Substitutions in an antibody Fv against a carboxymuconolactone decarboxylase family protein

The target is a carboxymuconolactone decarboxylase family protein from Alphaproteobacteria. The site spans an arginine-rich loop and nearby helices bearing both nonpolar and charged side chains.

Target sequence: MARYREITLAEMTPDQRRVHDLIVAGRRGRFGGPFQLLIRAPEICEHAAKLGEHLRWGTSLPDRLSELAIVTTAQFWRAQYEWYAHAPLAEKAGVPAAAIEAIRRGDTPSFELKDEALVYRVCTDLFKTRRLSDTTFNEAVTTLGETGLTEVIAIIGYYTLIGNILNVFRVAVPEGTTPPFPE

Starting Fv: VH: QVQLVQSGAEVKKPGASVKVSCKASGYTFTDYRINWVRQATGQGLEWMGWMVVEYGVTGYAQKFQGRVTMTRNTSISTAYMELSSLRSEDTAVYYCAREKLGTEFDDDFRMDVWGQGTTVTVSS VL: QSVLTQPPSVSAAPGQKVTISCSGSSSLMNKNDVYWYQQLPGTAPKLLIYSNSNRPSGIPDRFSGSKSGTSATLGITGLQTGDEADYYCGTAGFLPVVTTVFGGGTKLTVL

Here is the predicted structure of the unmutated complex.
């Protein structure tokens, strides 16, 4: 059972409405998902919306690598709505469907592309060990550059924040949809 | 039937304003954006801006910022575009087009239904 | 001035295939889907392809779209004289303001 109700426009304070309008005018074009929760703290919501927009549409990364990092993070946190929203985007961006399904199950995916295997390893090493080895760090800088690696790390952290919001408030996938993870 | 029906042709003098209407039918007006696009004779399409109908939130092309105002009246399912300080270069056909918004699963902002166009002529 | 570049014209005979290209900067093309519009003489534009490759209901499958790298392509097979039109590629507009939503257009002549 969800631990929230949607805040209507009539209920929004002027500051909440200002942030709502910024989100609607941006790349998302709509207001919803985690921002229904974040709007309870409009300053946090504004910064999260701007950062998330940059991480989705403004990085040096191909969408394929960004979405791979997002779905890997969503699986680690078992964030039902985050996975539900981003798994189709990962497939559209070119992440192999077999790899996406392996990640969903908690299995180790196979990647033919070295950059995909690297991004997956950066994500999982951070989650397992809270560090990167010198070997993985050096490979990441060689493959992605310092900018690209910084962007991957920022994606992991940002979608950890979003996943935590979604999980704490028990945001469900839409009615009639199979949840991607066991409870 | 989904359609957008625009107001009739206008003839204006330089310095005047024009307000073009775009009446929607056959769908839920507030679920879409409305774009305004113009086309001078023999020229390409020029995007002017959009309005998210539900909230009245607008985004204007920089070229038109300060001269264009996009509004709506949801009770009669009608969008409006007003262009002020008209010049001869503003002579064009003006189109409204509804725009489907993307979802969590696609970033798809398709302009799927267009009005018939409104000819605005600016001459002395 | 357009950030999306199209050839000004293309031509081919009835029954043949033609392609129309649309290119832009890597920052634009890598982060945005491409849309295609057909404008028959004297009419409003009509959506032909959305999200790079999808056809709306009612658009025949002889119209196709693709995107690779910094380029998108509209393909038309089995050309008919009724396909003679202007074709525009475009992207969605949003804040911060996108100053060009459409390419310059391509006039298709069917000879």
């Amino acid at each position: 059972m969800a631990r929230y109700r949607e805040i209507t426009l009539a209920e929004m304070t002027p500051d909440q409405r200002r942030v709502h309008d910024l989100i609607v005018a941006g790349r998302r074009g709509r207001f919803g998902g985690p921002f229904q929760l974040l709007i309870r703290a409009p300053e946090i919501c504004e910064h999260a919306a701007k950062l998330g927009e940059h991480l989705r549409w403004g990085t040096s990364l191909p969408d394929r690598l960004s979405e791979l990092a997002i779905v890997t993070t969503a699986q680690f946190w078992r964030a039902q709505y985050e996975w539900y929203a981003h798994a189709p985007l990962a497939e559209k961006a070119g992440v192999p469907a077999a790899a996406i399904e392996a990640i969903r199950r908690g299995d180790t995916p196979s990647f033919e592309l070295k950059d995909e295997a690297l991004v997956y390893r950066v994500c999982t090493d951070l989650f397992k060990t809270r560090r990167l080895s010198d070997t993985t760090f050096n490979e990441a800088v060689t493959t992605l550059g310092e900018t690209g690696l910084t962007e991957v790390i920022a994606i992991i952290g940002y979608y950890t924040l979003i996943g935590n919001i979604l999980n704490v408030f028990r945001v469900a996938v839409p009615e009639g949809t199979t949840p991607p993870f066991p409870e | 039937q989904v359609q957008l029906v625009q107001s009739g042709a206008e003839v204006k003098k330089p310095g005047a304003s024009v307000k073009v209407s775009c009446k929607a039918s056959g769908y839920t007006f507030t679920d879409y954006r409305i774009n305004w696009v113009r086309q001078a004779t023999g020229q390409g399409l020029e995007w002017m801006g959009w309005m998210v109908v539900e909230y009245g939130v607008t985004g204007y092309a920089q070229k038109f910022q300060g001269r264009v105002t996009m509004t709506r009246n949801t009770s009669i399912s009608t969008a409006y575009m007003e262009l002020s300080s008209l010049r001869s270069e503003d002579t064009a056909v003006y189109y409204c087009a509804r725009e489907k918004l993307g979802t969590e699963f696609d970033d798809d902002f398709r302009m799927d239904v267009w009005g018939q166009g409104t000819t605005v002529t600016v001459s002395s | 001035q357009s950030v999306l570049t199209q050839p000004p014209s293309v031509s081919a005979a009835p029954g043949q295939k033609v392609t129309i290209s649309c290119s832009g900067s890597s920052s634009l093309m890598n982060k945005n889907d491409v849309y295609w519009y057909q404008q028959l003489p004297g009419t409003a534009p009509k959506l032909l392809i959305y999200s790079n490759s999808n056809r709306p209901s009612g658009i025949p499958d002889r119209f196709s779209g693709s995107k690779s790298g910094t380029s998108a392509t509209l393909g038309i097979t089995g050309l008919q004289t009724g396909d003679e039109a202007d074709y525009y590629c475009g992207t969605a507009g949003f804040l911060p303001v996108v100053t060009t939503v459409f390419g310059g257009g391509t006039k298709l002549t069917v000879l």

The prefixes H: and L: mark the binder's heavy and light chains, and unprefixed residues are the target's. Numbering is sequential along each chain. Every structure and binding effect here is computed, and none is measured. Each variant is built on and compared with the parent sequence, the best design so far.

1. H:p.Glu104Asp/H:p.Asp107Trp is predicted to be neutral, and the parent sequence stays. In CDR-H3, the shorter H:Asp104 keeps the hydrogen bond to Tyr81 but loses the salt bridge to Arg30. H:Trp107 trades a salt bridge with Arg56 for packing against Arg28, Arg56, Trp57 and Leu89, which may offset the lost charge pairs.

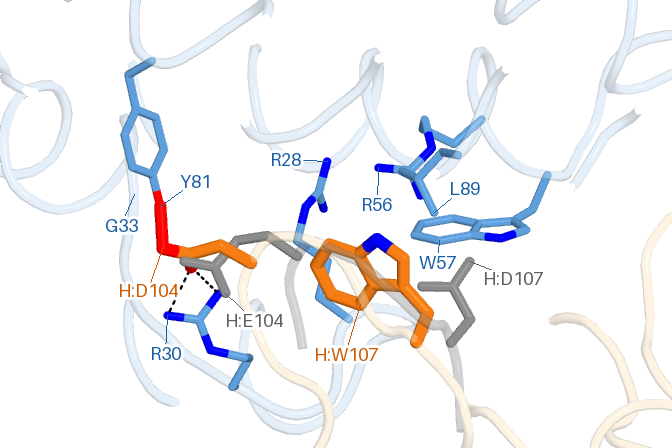
H:p.Glu104Asp/H:p.Asp107Trp near Arg30, Arg56 and Tyr81, with old side chains gray, new ones orange and target residues blue. In every panel, a dashed line is a polar contact in that particular model; the description keeps to bonds found in a majority of the models.

2. Predicted binding is weaker with H:p.Phe105Leu/L:p.Pro96Leu, so both are dropped. H:Phe105 lies against Tyr84, Ala85 and Pro88, whereas leucine misses Ala85. In CDR-L3, L:Leu96 gains a backbone hydrogen bond to Gly26 and touches Lys50. Losses elsewhere, of the Arg30 salt bridge and backbone bonds to Ala25 and Arg27, may outweigh this.

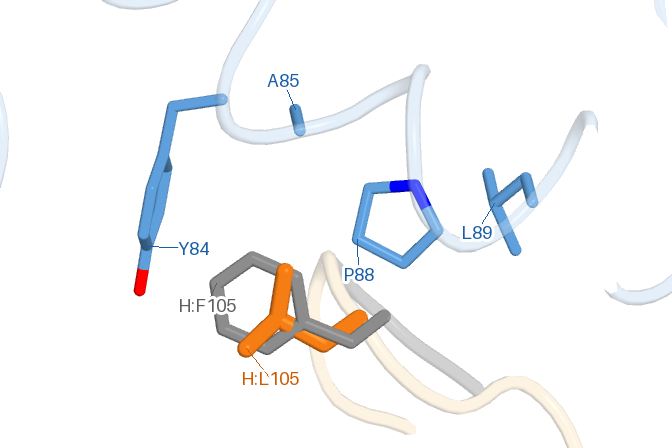
H:p.Phe105Leu beside Tyr84, Ala85 and Pro88.

3. H:p.Tyr55Asn/H:p.Phe105Tyr/L:p.Lys31Trp is predicted to be strongly deleterious and is discarded. The variant cannot be placed reliably, so its contacts are unknown. Plausible costs are removing the H:Tyr55 ring from Leu9, His20 and Val24, and the L:Lys31 charge from its partner Asp63.

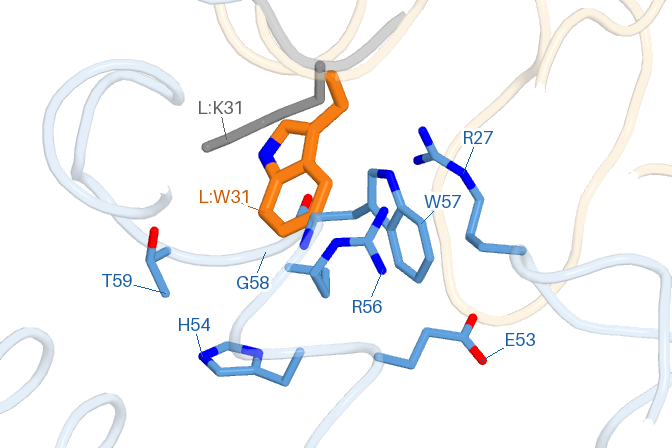
L:p.Lys31Trp, overlaid on the parent's pose, near Arg27, Trp57 and Thr59.

4. H:p.Leu101Pro/H:p.Phe105Tyr is predicted to be harmless, but is not adopted. H:Leu101 only grazes Gly29, so proline has little contact to lose. H:Tyr105 covers the same residues as phenylalanine, suggesting that the hydroxyl is tolerated but adds little.

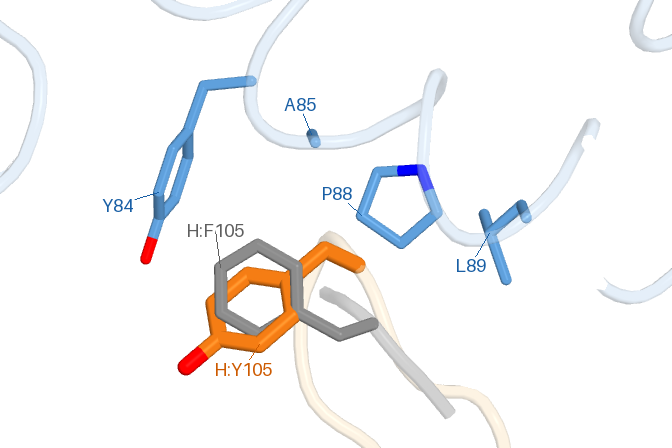
H:p.Phe105Tyr with Tyr84, Ala85 and Pro88.

5. With H:p.Phe105Asn alone, the Fv is predicted to bind better and becomes the parent sequence. Asparagine preserves the packing against Tyr84, Ala85 and Pro88 and adds a hydrogen bond to Tyr84, which H:Glu104 now also touches. This helix face apparently suits a compact amide that can both pack and bond.

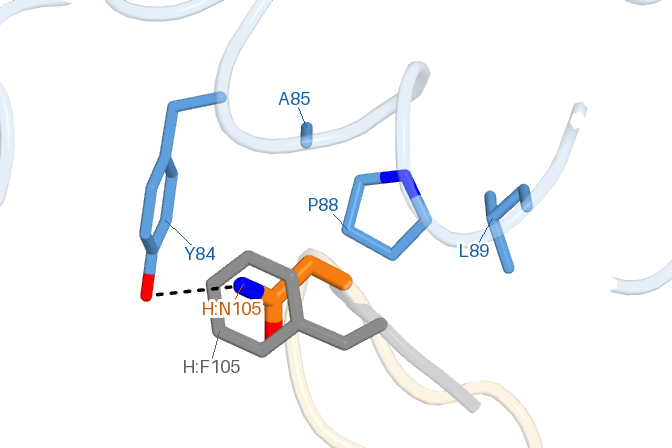
H:p.Phe105Asn beside Tyr84, Ala85 and Pro88.

6. Predicted binding is essentially unchanged by H:p.Val57Ile/H:p.Asp108Ser/L:p.Ser51Glu, and none is kept. H:Ile57 stays on Asp21 while exchanging Ala25 for Val24. H:Ser108 gives up the salt bridge to Lys92, but L:Glu51 forms one, so one acid seems to stand in for another.

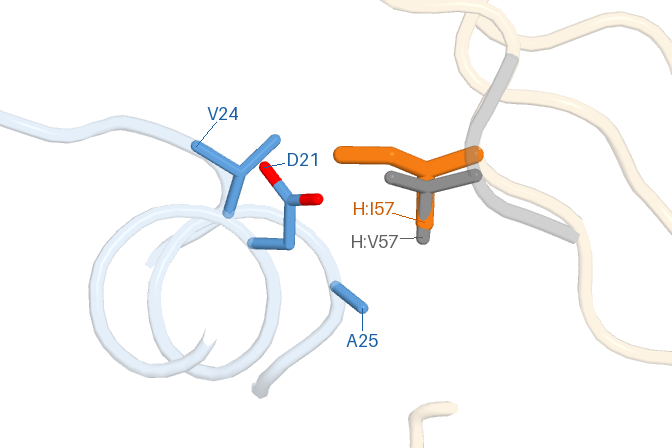
H:p.Val57Ile near Asp21, Val24 and Ala25.

7. H:p.Asn105Tyr/L:p.Lys31Tyr/L:p.Phe94His is predicted to be very harmful and is rejected. H:Tyr105 still bonds to Tyr84, and L:His94 reaches the Trp57 backbone. However, L:Tyr31 loses the lysine's contacts with Arg27, Trp57, Leu61 and Asp63, and the binder shifts. Losing this lysine is a likely cause, as in variant 3, though neither variant isolates it.

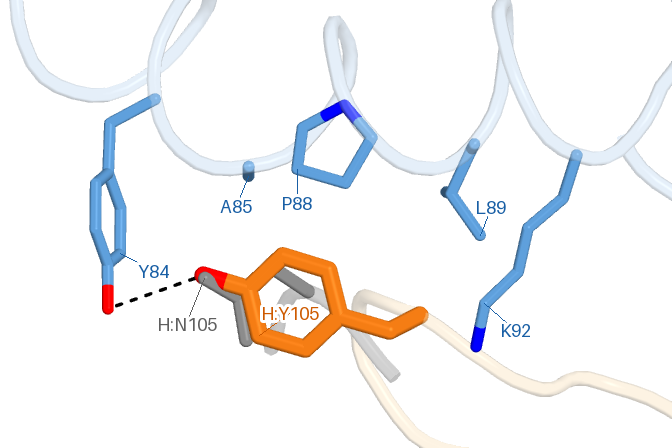
H:p.Asn105Tyr with Tyr84, Pro88 and Lys92.

8. H:p.Gly102Pro/L:p.Asn32Asp is predicted to be beneficial, and both carry forward. H:Gly102 hardly meets Arg30, whereas proline rests against Arg28 and may stiffen CDR-H3. L:Asp32 turns a marginal contact with Arg27 into a salt bridge, and H:Phe109 also settles against that arginine. Either substitution could supply the gain.

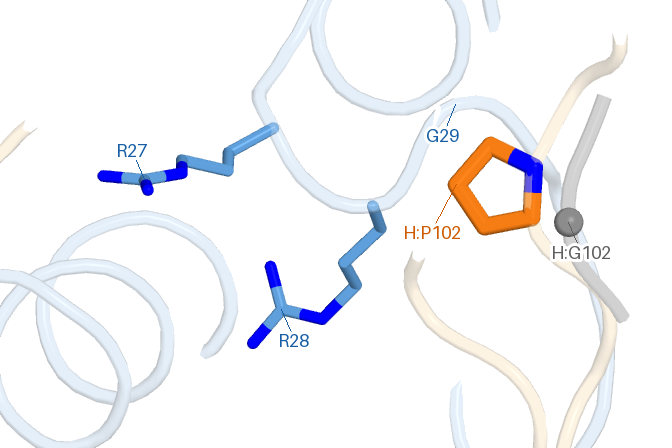
H:p.Gly102Pro beside Arg27, Arg28 and Gly29.

9. For H:p.Tyr55Phe/H:p.Pro102Glu, predicted binding is much weaker, and the parent sequence stands. H:Phe55 keeps the tyrosine's packing, while H:Glu102 retains Arg28 and adds a backbone bond to Arg30 and a salt bridge to Arg56. These local contacts do not explain the drop. Lost proline rigidity may contribute, as may lost CDR-L3 contacts with Ala25 and Gly26.

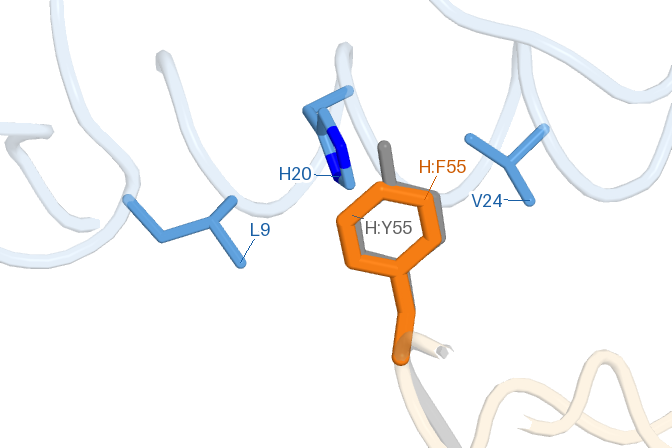
H:p.Tyr55Phe near Leu9, His20 and Val24.

10. H:p.Val52Tyr/H:p.Glu104Pro is predicted to be neutral and is not retained. In CDR-H2, H:Tyr52 keeps the Val24 contact and adds a hydrogen bond to the Gly29 backbone. H:Pro104 still touches Arg30, Tyr81 and Tyr84 but cannot form the Arg30 salt bridge. Gain and loss may cancel.

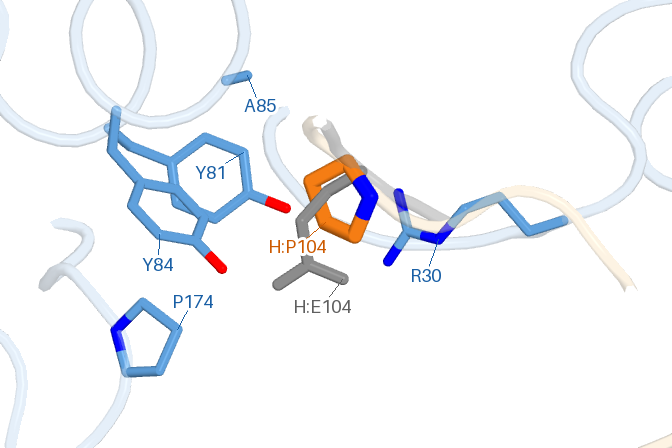
H:p.Glu104Pro with Arg30, Tyr81 and Tyr84.

11. L:p.Phe94Gly/L:p.Pro96Gly is predicted to be helpful and enters the parent sequence. The phenylalanine's packing against Gly26 and Arg27 disappears, but the L:Gly96 backbone bonds to Glu53, and L:Leu95 moves from Ala25 to Glu53 and Trp57. L:Asp33 also pairs with Lys92. The glycines probably let CDR-L3 adopt a better-fitting shape.

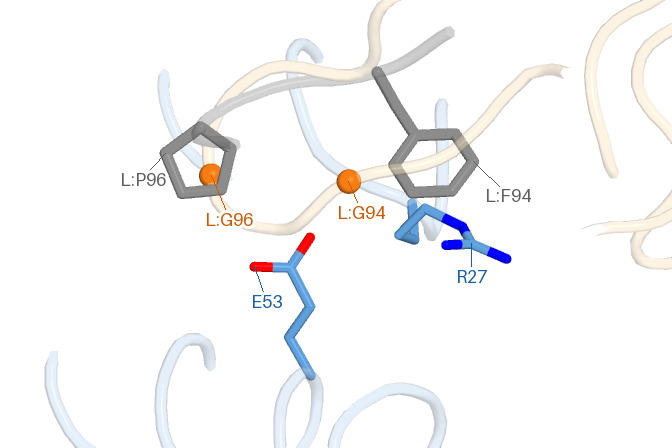
L:p.Phe94Gly/L:p.Pro96Gly near Arg27 and Glu53, with the old binder overlaid on the new pose.

12. H:p.Phe109Leu/L:p.Gly96Tyr leaves predicted binding about the same, so neither is adopted. H:Leu109 loses the ring's contact with Arg27. L:Tyr96 keeps the backbone bond to Glu53 and adds packing against Lys50 and Glu53, perhaps compensating.

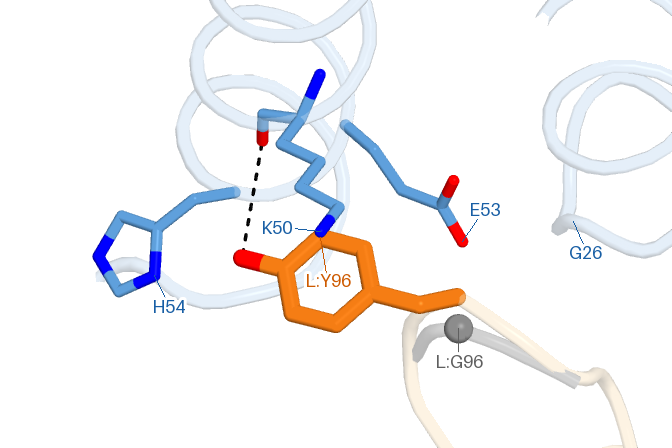
L:p.Gly96Tyr beside Lys50, Glu53 and His54.

13. The H:p.Tyr55Leu/L:p.Val98Leu variant is predicted to bind worse and is set aside. H:Leu55 still meets Leu9, His20 and Val24 but lacks the tyrosine's backbone hydrogen bond to Arg17. L:Leu98 holds Ala25 and Arg27 but loses Gly26. Shape, beyond nonpolar character, seems to matter at one or both positions.

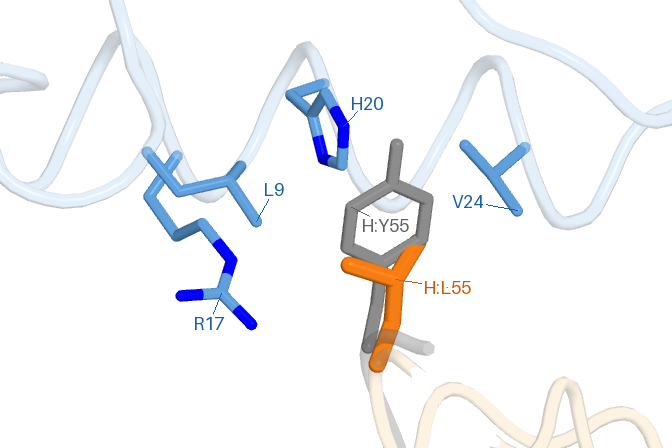
H:p.Tyr55Leu with Leu9, Arg17, His20 and Val24.

14. Predicted binding is stronger with H:p.Val52Tyr/H:p.Glu104Asn/L:p.Asp32Asn, and all three are kept. H:Tyr52 again bonds to the Gly29 backbone, and H:Asn104 replaces packing against Tyr81 and Tyr84 with a hydrogen bond to Tyr81. The restored L:Asn32 hydrogen-bonds to Arg27, whose salt bridge passes to H:Asp107. H:Tyr52 also appears in neutral variant 10, so any benefit from it may depend on its context.

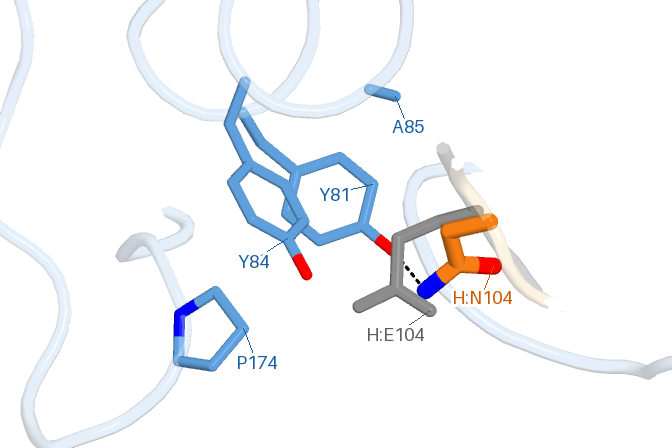
H:p.Glu104Asn near Tyr81, Tyr84 and Ala85.

15. L:p.Gly94Tyr/L:p.Gly96Glu is predicted to be highly deleterious, so the glycines stay. L:Tyr94 makes fuller contact with Arg27 and Glu53, but L:Glu96 loses the backbone bond to Glu53, possibly through charge repulsion. CDR-H3 contacts also rearrange: H:Asn105 loses its Tyr84 bond, and H:Asp107 switches from Arg27 to Arg56.

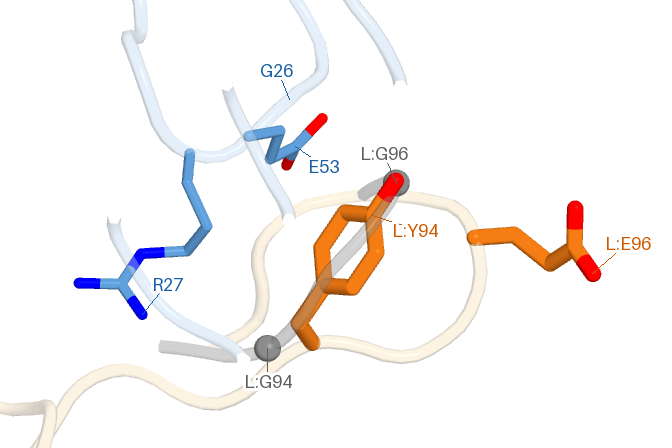
L:p.Gly94Tyr/L:p.Gly96Glu beside Gly26, Arg27 and Glu53.

16. L:p.Asn32Glu is predicted to be harmful and is not kept. Its hydrogen bond to Arg27 becomes a salt bridge, but that arginine loses its bonds with H:Asp107 and the L:Lys31 backbone. The longer acid appears to compete with existing partners, at a cost that new salt bridges to Arg56 and Lys92 do not repay.

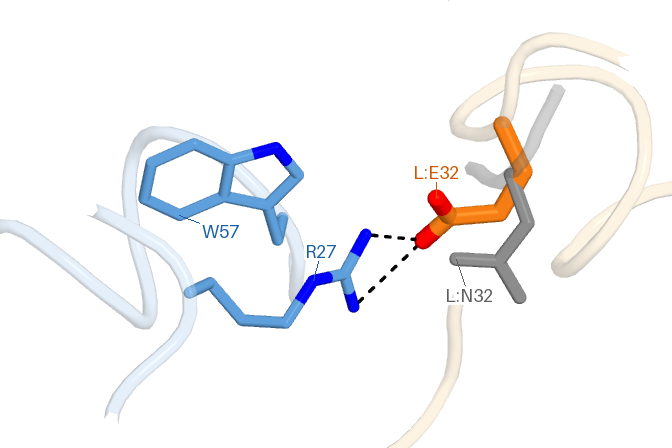
L:p.Asn32Glu with Arg27 and Trp57.

The best design overall is variant 14, predicted to bind far better than the start, with a confidently modelled interface. It carries H:p.Val52Tyr/H:p.Gly102Pro/H:p.Glu104Asn/H:p.Phe105Asn/L:p.Phe94Gly/L:p.Pro96Gly.

Final Fv: VH: QVQLVQSGAEVKKPGASVKVSCKASGYTFTDYRINWVRQATGQGLEWMGWMYVEYGVTGYAQKFQGRVTMTRNTSISTAYMELSSLRSEDTAVYYCAREKLPTNNDDDFRMDVWGQGTTVTVSS VL: QSVLTQPPSVSAAPGQKVTISCSGSSSLMNKNDVYWYQQLPGTAPKLLIYSNSNRPSGIPDRFSGSKSGTSATLGITGLQTGDEADYYCGTAGGLGVVTTVFGGGTKLTVL

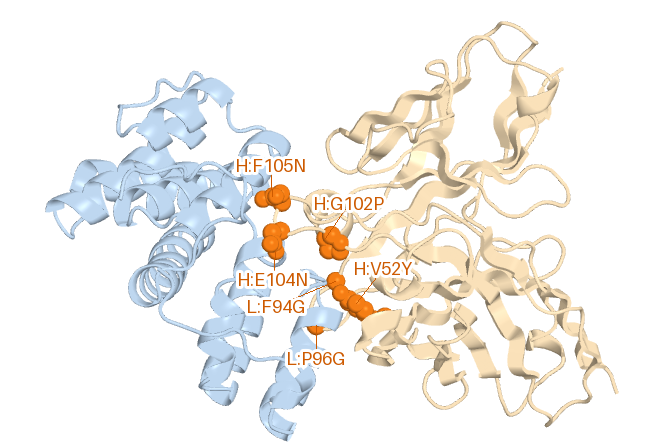
The final complex, with the target pale blue, the binder pale orange and side chains that differ from the start as orange spheres.

In the heavy chain, the predictions favor aromatic and nonpolar CDR-H2 side chains over Leu9, His20, Val24 and Ala25, supplied by H:Trp50, H:Tyr52, H:Tyr55 and H:Val57. They favor H:Pro102 against the arginine-rich loop, and the small amides H:Asn104 and H:Asn105 bonding to Tyr81 and Tyr84. Among the retained substitutions, only H:Asn105 shows a predicted benefit in isolation.

In the light chain, they favor the long, positive L:Lys31 reaching Asp63, the acidic L:Asp33 facing Lys92, and a flexible CDR-L3 that sets L:Leu95 on Trp57 and L:Val98 along Ala25 to Arg27. Arg27 appears best served by the neutral L:Asn32 together with H:Asp107 and H:Phe109. The predictions argue against glutamate at L:32 and, from combined substitutions only, against aromatics at L:31, replacing H:Tyr55, and glutamate at H:102 or L:96.